The target was the UPF0297 protein E7606_04065 from Eubacteriales.

Target sequence: MFTPNGGKTQPFTIVKDKQVETKQILREVYIALSEKGYNPINQIVGYLLSEDPTYITNYKNARALVRHIDRDELLNELVKNYLGVK

Starting antibody Fv, numbered sequentially along each chain: VH: EVQLVQSGAEVKKPGSSVKVSCKASGYTITKYATHWVRQAPGQGLEWIGEILALLDNEKYNQKFKDRATLTVDKSTSTAYMELSSLRSEDTAVYYCARDLDFDGDGGFDVWGQGTLVTVSS VL: DIQMTQSPSSVSASVGDRVTITCKASQSISDGLAWYQQKPGKSPKLLIYKTGNLASGVPSRFSDSGSGTDFTLTISSLQPEDFATYFCQQTYGAVNTFGGGTKVEIK

Computed backbone of the complex, before any changes:
Amino acid sequence: MFTPNGGKTQPFTIVKDKQVETKQILREVYIALSEKGYNPINQIVGYLLSEDPTYITNYKNARALVRHIDRDELLNELVKNYLGVK
Amino acid sequence: EVQLVQSGAEVKKPGSSVKVSCKASGYTITKYATHWVRQAPGQGLEWIGEILALLDNEKYNQKFKDRATLTVDKSTSTAYMELSSLRSEDTAVYYCARDLDFDGDGGFDVWGQGTLVTVSS
Amino acid sequence: DIQMTQSPSSVSASVGDRVTITCKASQSISDGLAWYQQKPGKSPKLLIYKTGNLASGVPSRFSDSGSGTDFTLTISSLQPEDFATYFCQQTYGAVNTFGGGTKVEIK
């Protein structure tokens, strides 16, 4: 929803939803891992399960990017999406 | 104590294969990338590849992709490098090394003692 | 593959001298560079990783600098035990590559 909020207008090009930011980070991380020669899903899942950021390559600054993801929130969203609930 | 202990020196004929072992002790081999590097006499270092033991994921220098095979036996904490179709220019000291990181881009903080492989007719 | 050009190939220096070794990458590697020391008959030893990170137990006389393509290792006051060959390594690309090495000889 671009503009409807409780009476406030925000520039839609500047404000990013937390979920959109996390998705953008994961996409960039996926690409970096793939280009570095890894299986990106294996590495991302490994990171989520271990909390070890060295599962994510330093290539294209991906390791630094991934640290901005709230793992608990991401796992919550993944489960919600899988189950189709809010 | 963290260490990597490699199998002994080998003398091989051209066209044969060699399998070098690398036993890890003092740490969990599945937590860190394991690399293989070789050094021909009087020469520099050449990266062969890496293996992520937990994920059974291998990555090779393209130069070796068709001849090198990296494996890990998790139950014995032992990494292996097999090089096939040997030729005289494969004569080198072969090292295994542990990466600081899981994914292999940290730096190699623990090295095996090296295994001399000599390929001669 | 990213090529690493290391220079000089050798240097002869006295105890107490400042020694500088350079590595140049064929393309940007950001800060993805490591330095190793190797003594005759021994395995390499990690000195510095990811540019600027001194490995555990390495004396503070070892330092490095650089980013992108041009990197240096500095030994601020050469000691007798620093006689060795030094290698740089880029860890940024999919294929790891090493510089050709620099032999440091103590006069």
């Amino acid at each position: 929803m671009f503009t409807p909020n409780g009476g406030k207008t925000q520039p839609f090009t500047i404000v990013k939803d937390k979920q959109v930011e996390t998705k953008q980070i994961l996409r960039e991380v996926y690409i970096a891992l793939s280009e570095k020669g890894y299986n990106p899903i294996n590495q991302i899942v490994g990171y989520l399960l271990s909390e070890d950021p060295t599962y994510i390559t330093n290539y294209k600054n991906a390791r630094a990017l991934v640290r901005h993801i709230d793992r608990d929130e991401l796992l919550n969203e993944l489960v919600k999406n899988y189950l189709g609930v809010k | 104590e963290v260490q990597l202990v490699q199998s002994g020196a080998e003398v091989k004929k051209p066209g044969s294969s060699v399998k070098v072992s690398c036993k890890a002790s003092g740490y969990t081999i599945t937590k860190y990338a394991t690399h293989w590097v070789r050094q021909a006499p009087g020469q520099g270092l050449e990266w062969i590849g890496e293996i992520l033991a937990l994920l059974d994921n291998e990555k090779y220098n393209q130069k070796f992709k068709d001849r090198a095979t990296l494996t890990v036996d998790k139950s014995t904490s032992t990494a292996y490098m097999e090089l096939s179709s040997l030729r005289s220019e494969d004569t080198a000291v072969y090292y295994c090394a542990r990466d600081l990181d899981f994914d292999g881009d940290g730096g190699f903080d623990v090295w095996g003692q090296g295994t001399l492989v000599t390929v001669s007719s | 593959d990213i090529q690493m050009t290391q220079s000089p190939s050798s240097v002869s220096a006295s105890v107490g001298d400042r020694v500088t070794i350079t590595c140049k990458a064929s393309q940007s590697i950001s800060d993805g560079l490591a330095w190793y020391q190797q003594k005759p008959g021994k395995s390499p030893k990690l000195l510095i990783y990811k540019t600027g990170n001194l490995a555990s137990g390495v004396p503070s006389r070892f330092s490095d600098s650089g980013s992108g393509t041009d990197f240096t290792l500095t030994i601020s006051s050469l000691q007798p035990e620093d006689f060795a060959t030094y290698f740089c390594q880029q860890t940024y690309g999919a294929v790891n590559t090493f510089g050709g090495g620099t032999k440091v000889e103590i006069k």

All structures and effects on binding described here were computed, and none was measured in an experiment.

## Candidate 1: light-chain T91N

The predicted effect of light-chain T91N on affinity was beneficial. Threonine and asparagine at this CDR-L3 position both made a backbone hydrogen bond to target K36, so the residue's own contacts did not explain the gain. Elsewhere, light-chain K50 acquired a hydrogen bond to target N58, which suggested an indirect effect on how the loops sat. The mutation entered the parent sequence, the best design so far and the basis of the next comparison.

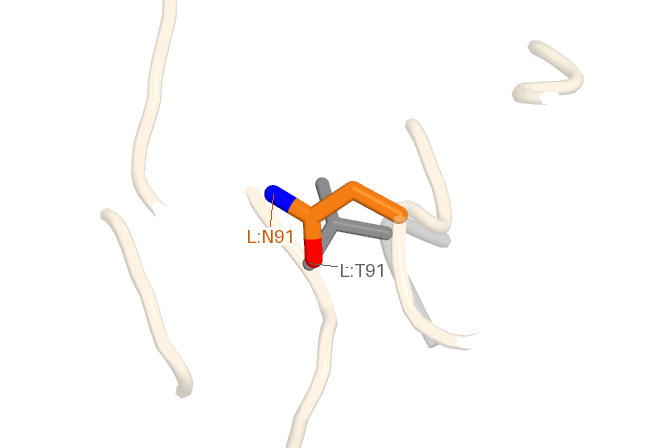
Light-chain T91N, with the old side chain in gray and the new in orange; target residues, blue in the close-ups, lay too far away to be drawn here. Only one of the repeated predictions is pictured each time, with dashes for its possible hydrogen bonds; some don't hold up in repeat predictions, and the text doesn't count them.

## Candidate 2: heavy-chain F102T

In the heavy-chain F102T variant, predicted recognition of the target was far poorer than in the parent sequence. The CDR-H3 phenylalanine had rested against target T54 and Y55 while its backbone hydrogen-bonded to T54. The variant could not be placed reliably on the target, but a small polar side chain was presumably a poor substitute for the broad ring. Phenylalanine was retained.

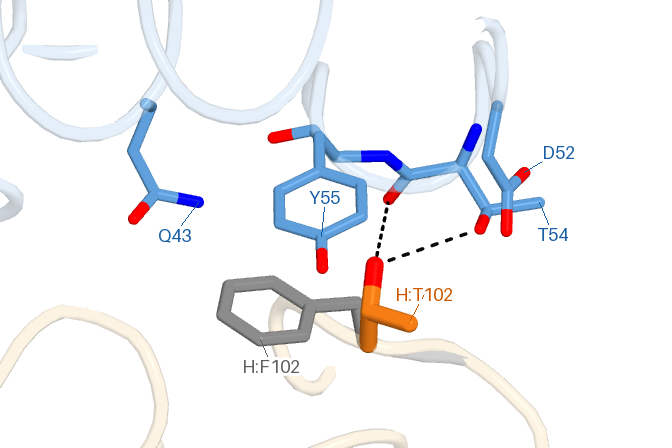
Heavy-chain F102T with target Q43, D52, T54 and Y55.

## Candidate 3: heavy-chain L55T and light-chain K50N

The binder bearing heavy-chain L55T and light-chain K50N was predicted to hold the target far better than the parent sequence did. In CDR-H2, leucine had simply leaned on target N42. Threonine lay against target N42, Q43 and Y55, and added a hydrogen bond to Q43 and a backbone hydrogen bond to N42. Nearby heavy-chain N57 also joined in, contacting target Y38 and hydrogen-bonding to Q43 and the N39 backbone.

In CDR-L2, the new asparagine only grazed target N58, giving up lysine's hydrogen bond, but it also removed a positive charge that had lain near target R63 in the starting design. Neither mutation was tested alone, so the credit could not be divided. Both were carried forward.

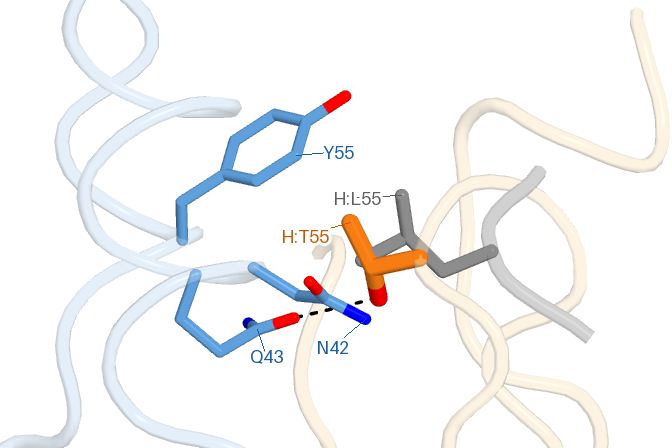
Heavy-chain L55T with target N42, Q43 and Y55.

## Candidate 4: heavy-chain T55W

With heavy-chain T55W engineered in, the binder was expected to be about as tight a partner as before. Tryptophan still covered target N42, Q43 and Y55, but threonine's hydrogen bonds disappeared, as did the contacts of heavy-chain N57. Light-chain Y92 gained a backbone hydrogen bond to target K36. That bond and the large indole surface may have offset the lost polar network. The parent sequence kept threonine.

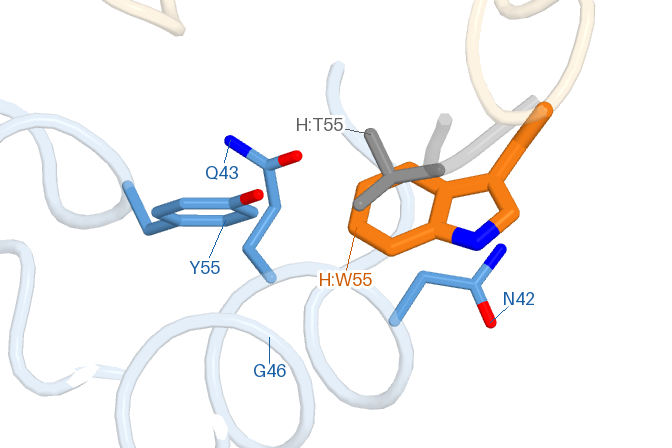
Heavy-chain T55W with target N42, Q43, G46 and Y55.

## Candidate 5: heavy-chain F102I

Once altered by heavy-chain F102I, the antibody was predicted to bind much less strongly. Isoleucine preserved the backbone hydrogen bond to target T54 and the contact with Y55, but lay against D52 in place of T54. Heavy-chain L54 reached target Y55, while heavy-chain L52 lost touch with target Y38. Hydrophobicity alone seemed insufficient, perhaps because a branched side chain could not meet a tyrosine as a flat ring did. The mutation was dropped.

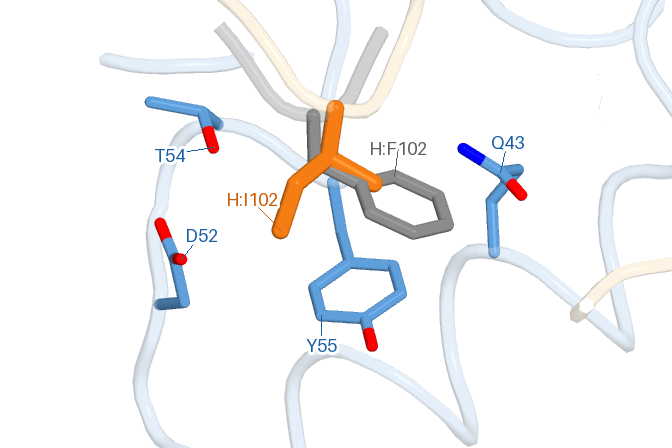
Heavy-chain F102I with target Q43, D52, T54 and Y55.

## Candidate 6: heavy-chain D103F

The computed effect of heavy-chain D103F on affinity was severely detrimental. This CDR-H3 aspartate had contacted target Y38, shared a backbone-to-backbone hydrogen bond with T54, hydrogen-bonded to the T57 backbone and formed a salt bridge with R63. No dependable model of the variant complex emerged. A bulky ring may have had too little room among these neighbours, and the parent sequence stood.

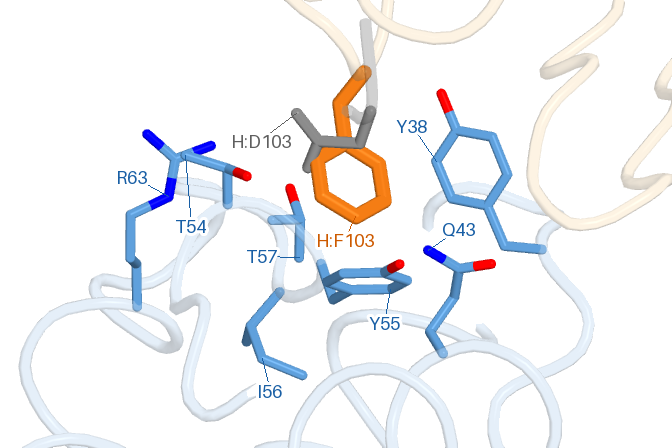
Heavy-chain D103F among target residues including Y38, T54, T57 and R63.

## Candidate 7: heavy-chain D105T

In the heavy-chain D105T variant, modelled recognition fell far below that of the parent sequence. The aspartate, also in CDR-H3, had formed a salt bridge with target K36 and hydrogen bonds to T57 and the N58 backbone. The variant's binding geometry was uncertain, but neutral, branched threonine could not supply the charge and probably disturbed the hydrogen bonds too. It was not adopted.

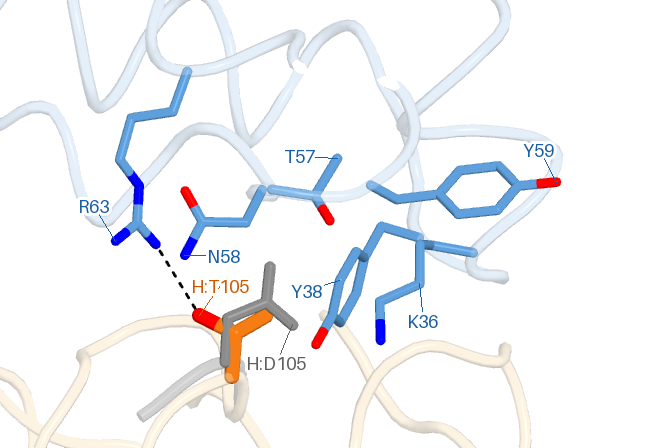
Heavy-chain D105T among target residues including K36, T57, N58 and R63.

## Candidate 8: heavy-chain D103H and light-chain Y92V

The binder carrying heavy-chain D103H and light-chain Y92V was predicted to adhere far worse than the parent sequence. Histidine put a ring where aspartate had met target Y38, T57 and R63. Valine replaced a CDR-L3 tyrosine that had lain against target Y59 and hydrogen-bonded to the K60 backbone. The complex could not be modelled with confidence, and either mutation or both could have been responsible. Neither was kept.

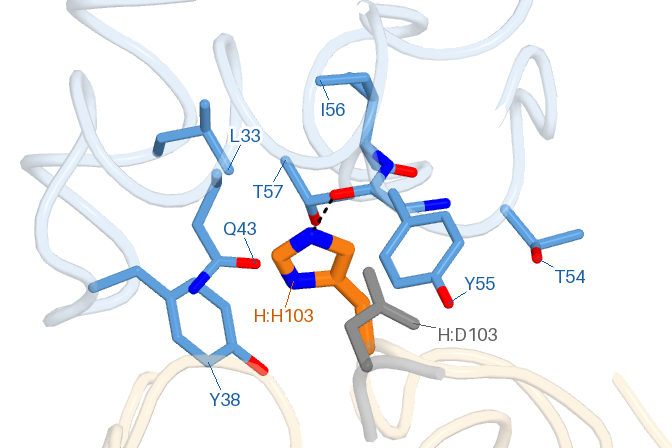
Heavy-chain D103H among target residues including Y38, T54, Y55 and T57.

## Candidate 9: light-chain A94G

Introducing light-chain A94G was expected to make the binder a much looser partner. The CDR-L3 alanine had nestled against target K36, whereas the glycine variant yielded no trustworthy bound arrangement. Losing the methyl group may have both removed that contact and made the loop more flexible. Alanine stayed.

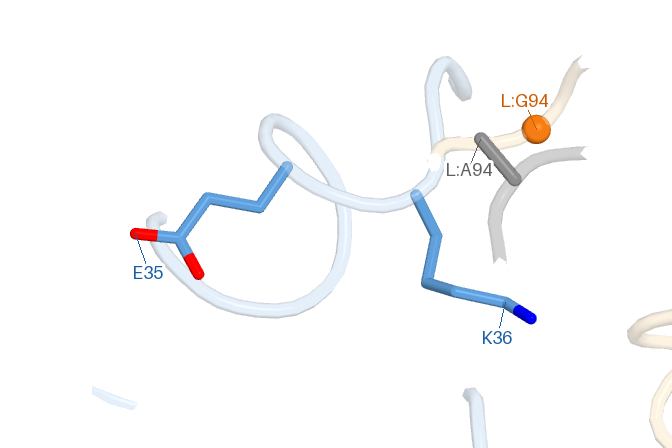
Light-chain A94G with target E35 and K36.

## Candidate 10: heavy-chain D103A

With the heavy-chain D103A mutation, the antibody was predicted to bind more strongly. Alanine kept the contact with target Y38 and the backbone pairing with T54, while giving up the bonds to T57 and R63. Heavy-chain F102 also ceased to rest on target T54. However, heavy-chain D105 regained a salt bridge to target R63 that it had made in the starting design.

The charge at heavy-chain position 103 thus appeared dispensable, and removing it may have eased repulsion or the cost of shedding water in an aspartate-rich loop. By inference, phenylalanine had suffered there more from its bulk than from its neutrality. D103A joined the parent sequence.

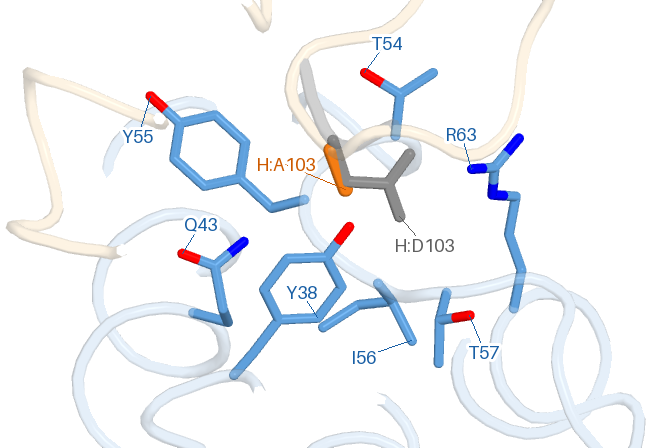
Heavy-chain D103A among target residues including Y38, T54, T57 and R63.

## Candidate 11: heavy-chain D105G

The predicted effect of heavy-chain D105G on affinity was detrimental. Glycine merely brushed target N58, forfeiting the salt bridges to K36 and R63 and the hydrogen bonds to T57 and N58. A backbone hydrogen bond to target Y38 passed from heavy-chain G104 to A103, which also touched target Y55. Together with the threonine result, this pointed to a preference for the carboxylate, which was retained.

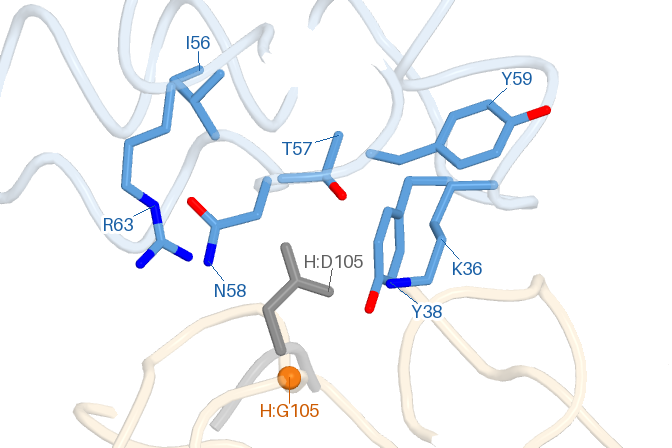
Heavy-chain D105G among target residues including K36, T57, N58 and R63.

## Candidate 12: heavy-chain F102I beside A103

In the heavy-chain F102I variant of the updated parent sequence, computed recognition was poorer, though the penalty was milder than in candidate 5. Isoleucine again touched target D52 as well as Y55, and heavy-chain L52 again lost target Y38. Additional backbone bonding to target T54, and new contacts from heavy-chain L54 and A103 to target Y55, evidently did not compensate. Phenylalanine, favored in both backgrounds, remained.

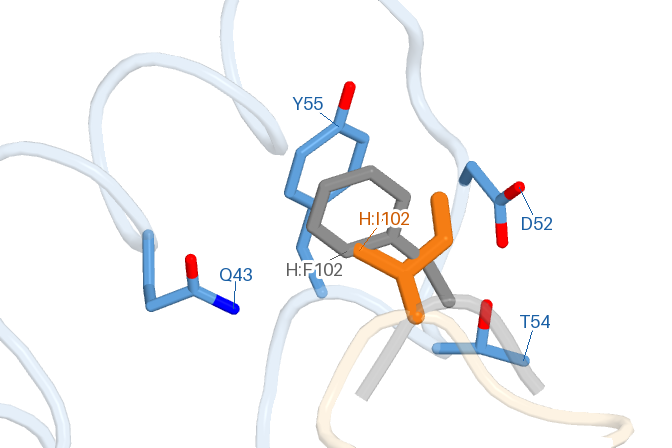
Heavy-chain F102I with target Q43, D52, T54 and Y55.

## Candidate 13: heavy-chain G104Q

The binder bearing heavy-chain G104Q was modelled as gripping the target far less well than the parent sequence. The CDR-H3 glycine had hydrogen-bonded to target Y38 through its backbone. Glutamine both bonded to and lay against that tyrosine, but heavy-chain E50 and A103 no longer packed against it. The added side chain seemed to gain its contacts at its neighbours' expense, and may also have strained the loop. Glycine was kept.

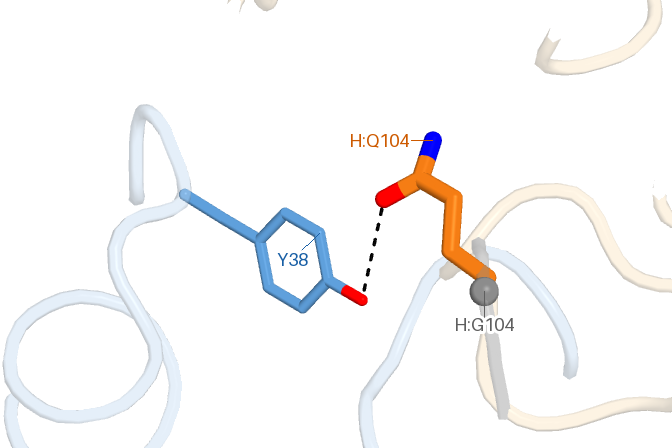
Heavy-chain G104Q with target Y38.

## Candidate 14: heavy-chain A103Q and D105L

Building in heavy-chain A103Q and D105L together gave a far looser predicted partner. Glutamine scarcely reached target T54 and R63, lacking alanine's backbone pairing and its contact with target Y38. Leucine only skimmed target N58, with none of aspartate's salt bridges or hydrogen bonds. Heavy-chain T55, D101 and G104 also lost contacts, although heavy-chain L54 met target Y55. The result fitted the earlier trends at both positions without separating their contributions, and the pair was discarded.

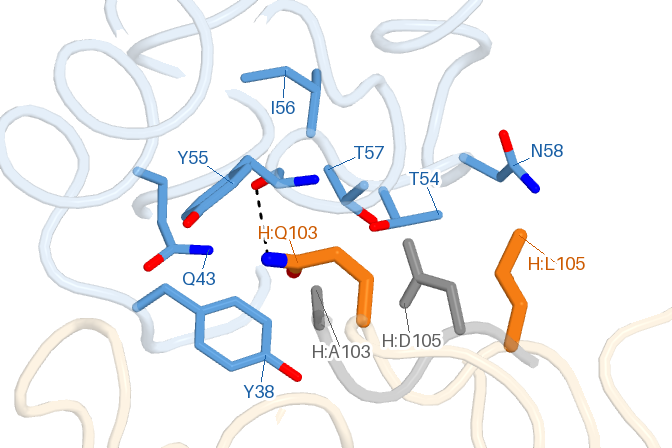
Heavy-chain A103Q and D105L among target residues including Y38, T54, T57 and N58.

## Candidate 15: light-chain Y92W

After the light-chain Y92W mutation, the antibody was expected to bind about as strongly as before. Tryptophan maintained the contact with target Y59 but lost tyrosine's hydrogen bond to the K60 backbone. In exchange, it and light-chain G93 made backbone hydrogen bonds to target K36. Either aromatic side chain appeared to serve, and the parent sequence was left unchanged.

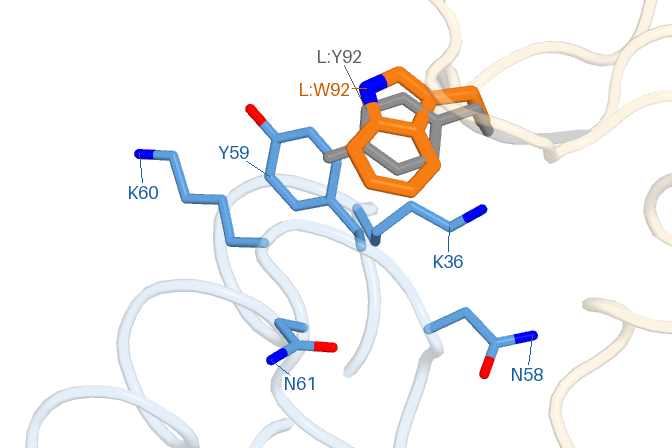
Light-chain Y92W among target residues including K36, Y59 and K60.

## The resulting design and the target's preferences

Candidate 10 was the best overall, with predicted binding far better than that of the starting design and a confidently modelled interface. It carried heavy-chain L55T and D103A together with light-chain K50N and T91N.

Final sequence: VH: EVQLVQSGAEVKKPGSSVKVSCKASGYTITKYATHWVRQAPGQGLEWIGEILALTDNEKYNQKFKDRATLTVDKSTSTAYMELSSLRSEDTAVYYCARDLDFAGDGGFDVWGQGTLVTVSS VL: DIQMTQSPSSVSASVGDRVTITCKASQSISDGLAWYQQKPGKSPKLLIYNTGNLASGVPSRFSDSGSGTDFTLTISSLQPEDFATYFCQQNYGAVNTFGGGTKVEIK

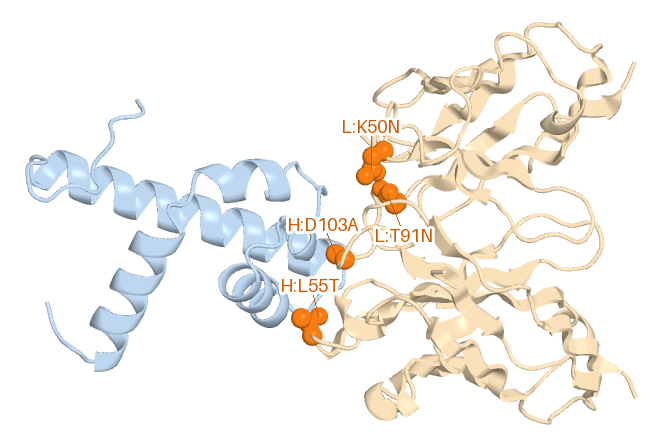
The whole final complex, with the target in pale blue, the binder in pale orange and the side chains that differed from the start as orange spheres.

The predictions favored an interface centred on CDR-H3. In the heavy chain, they preferred phenylalanine at 102 against target Y55, a small neutral alanine at 103 and glycine at 104 beside target Y38, and aspartate at 105 to pair with target K36 and R63. Heavy-chain D101 also paired with R63, while heavy-chain E50, L52, N57 and K59 surrounded target Y38, though none of these was varied. At heavy-chain 55, hydrogen-bonding threonine and bulky tryptophan served about equally against target N42, Q43 and Y55.

In the light chain, the predictions favored asparagine over threonine at 91 and alanine over glycine at 94, both beside target K36, and accepted tyrosine or tryptophan at 92 against target Y59. Light-chain N50 was supported only in company with heavy-chain T55. The changes to avoid, by these predictions, were removing the ring at heavy-chain 102, adding bulk at 103 or 104, giving up the carboxylate at 105, and stripping the methyl group from light-chain 94.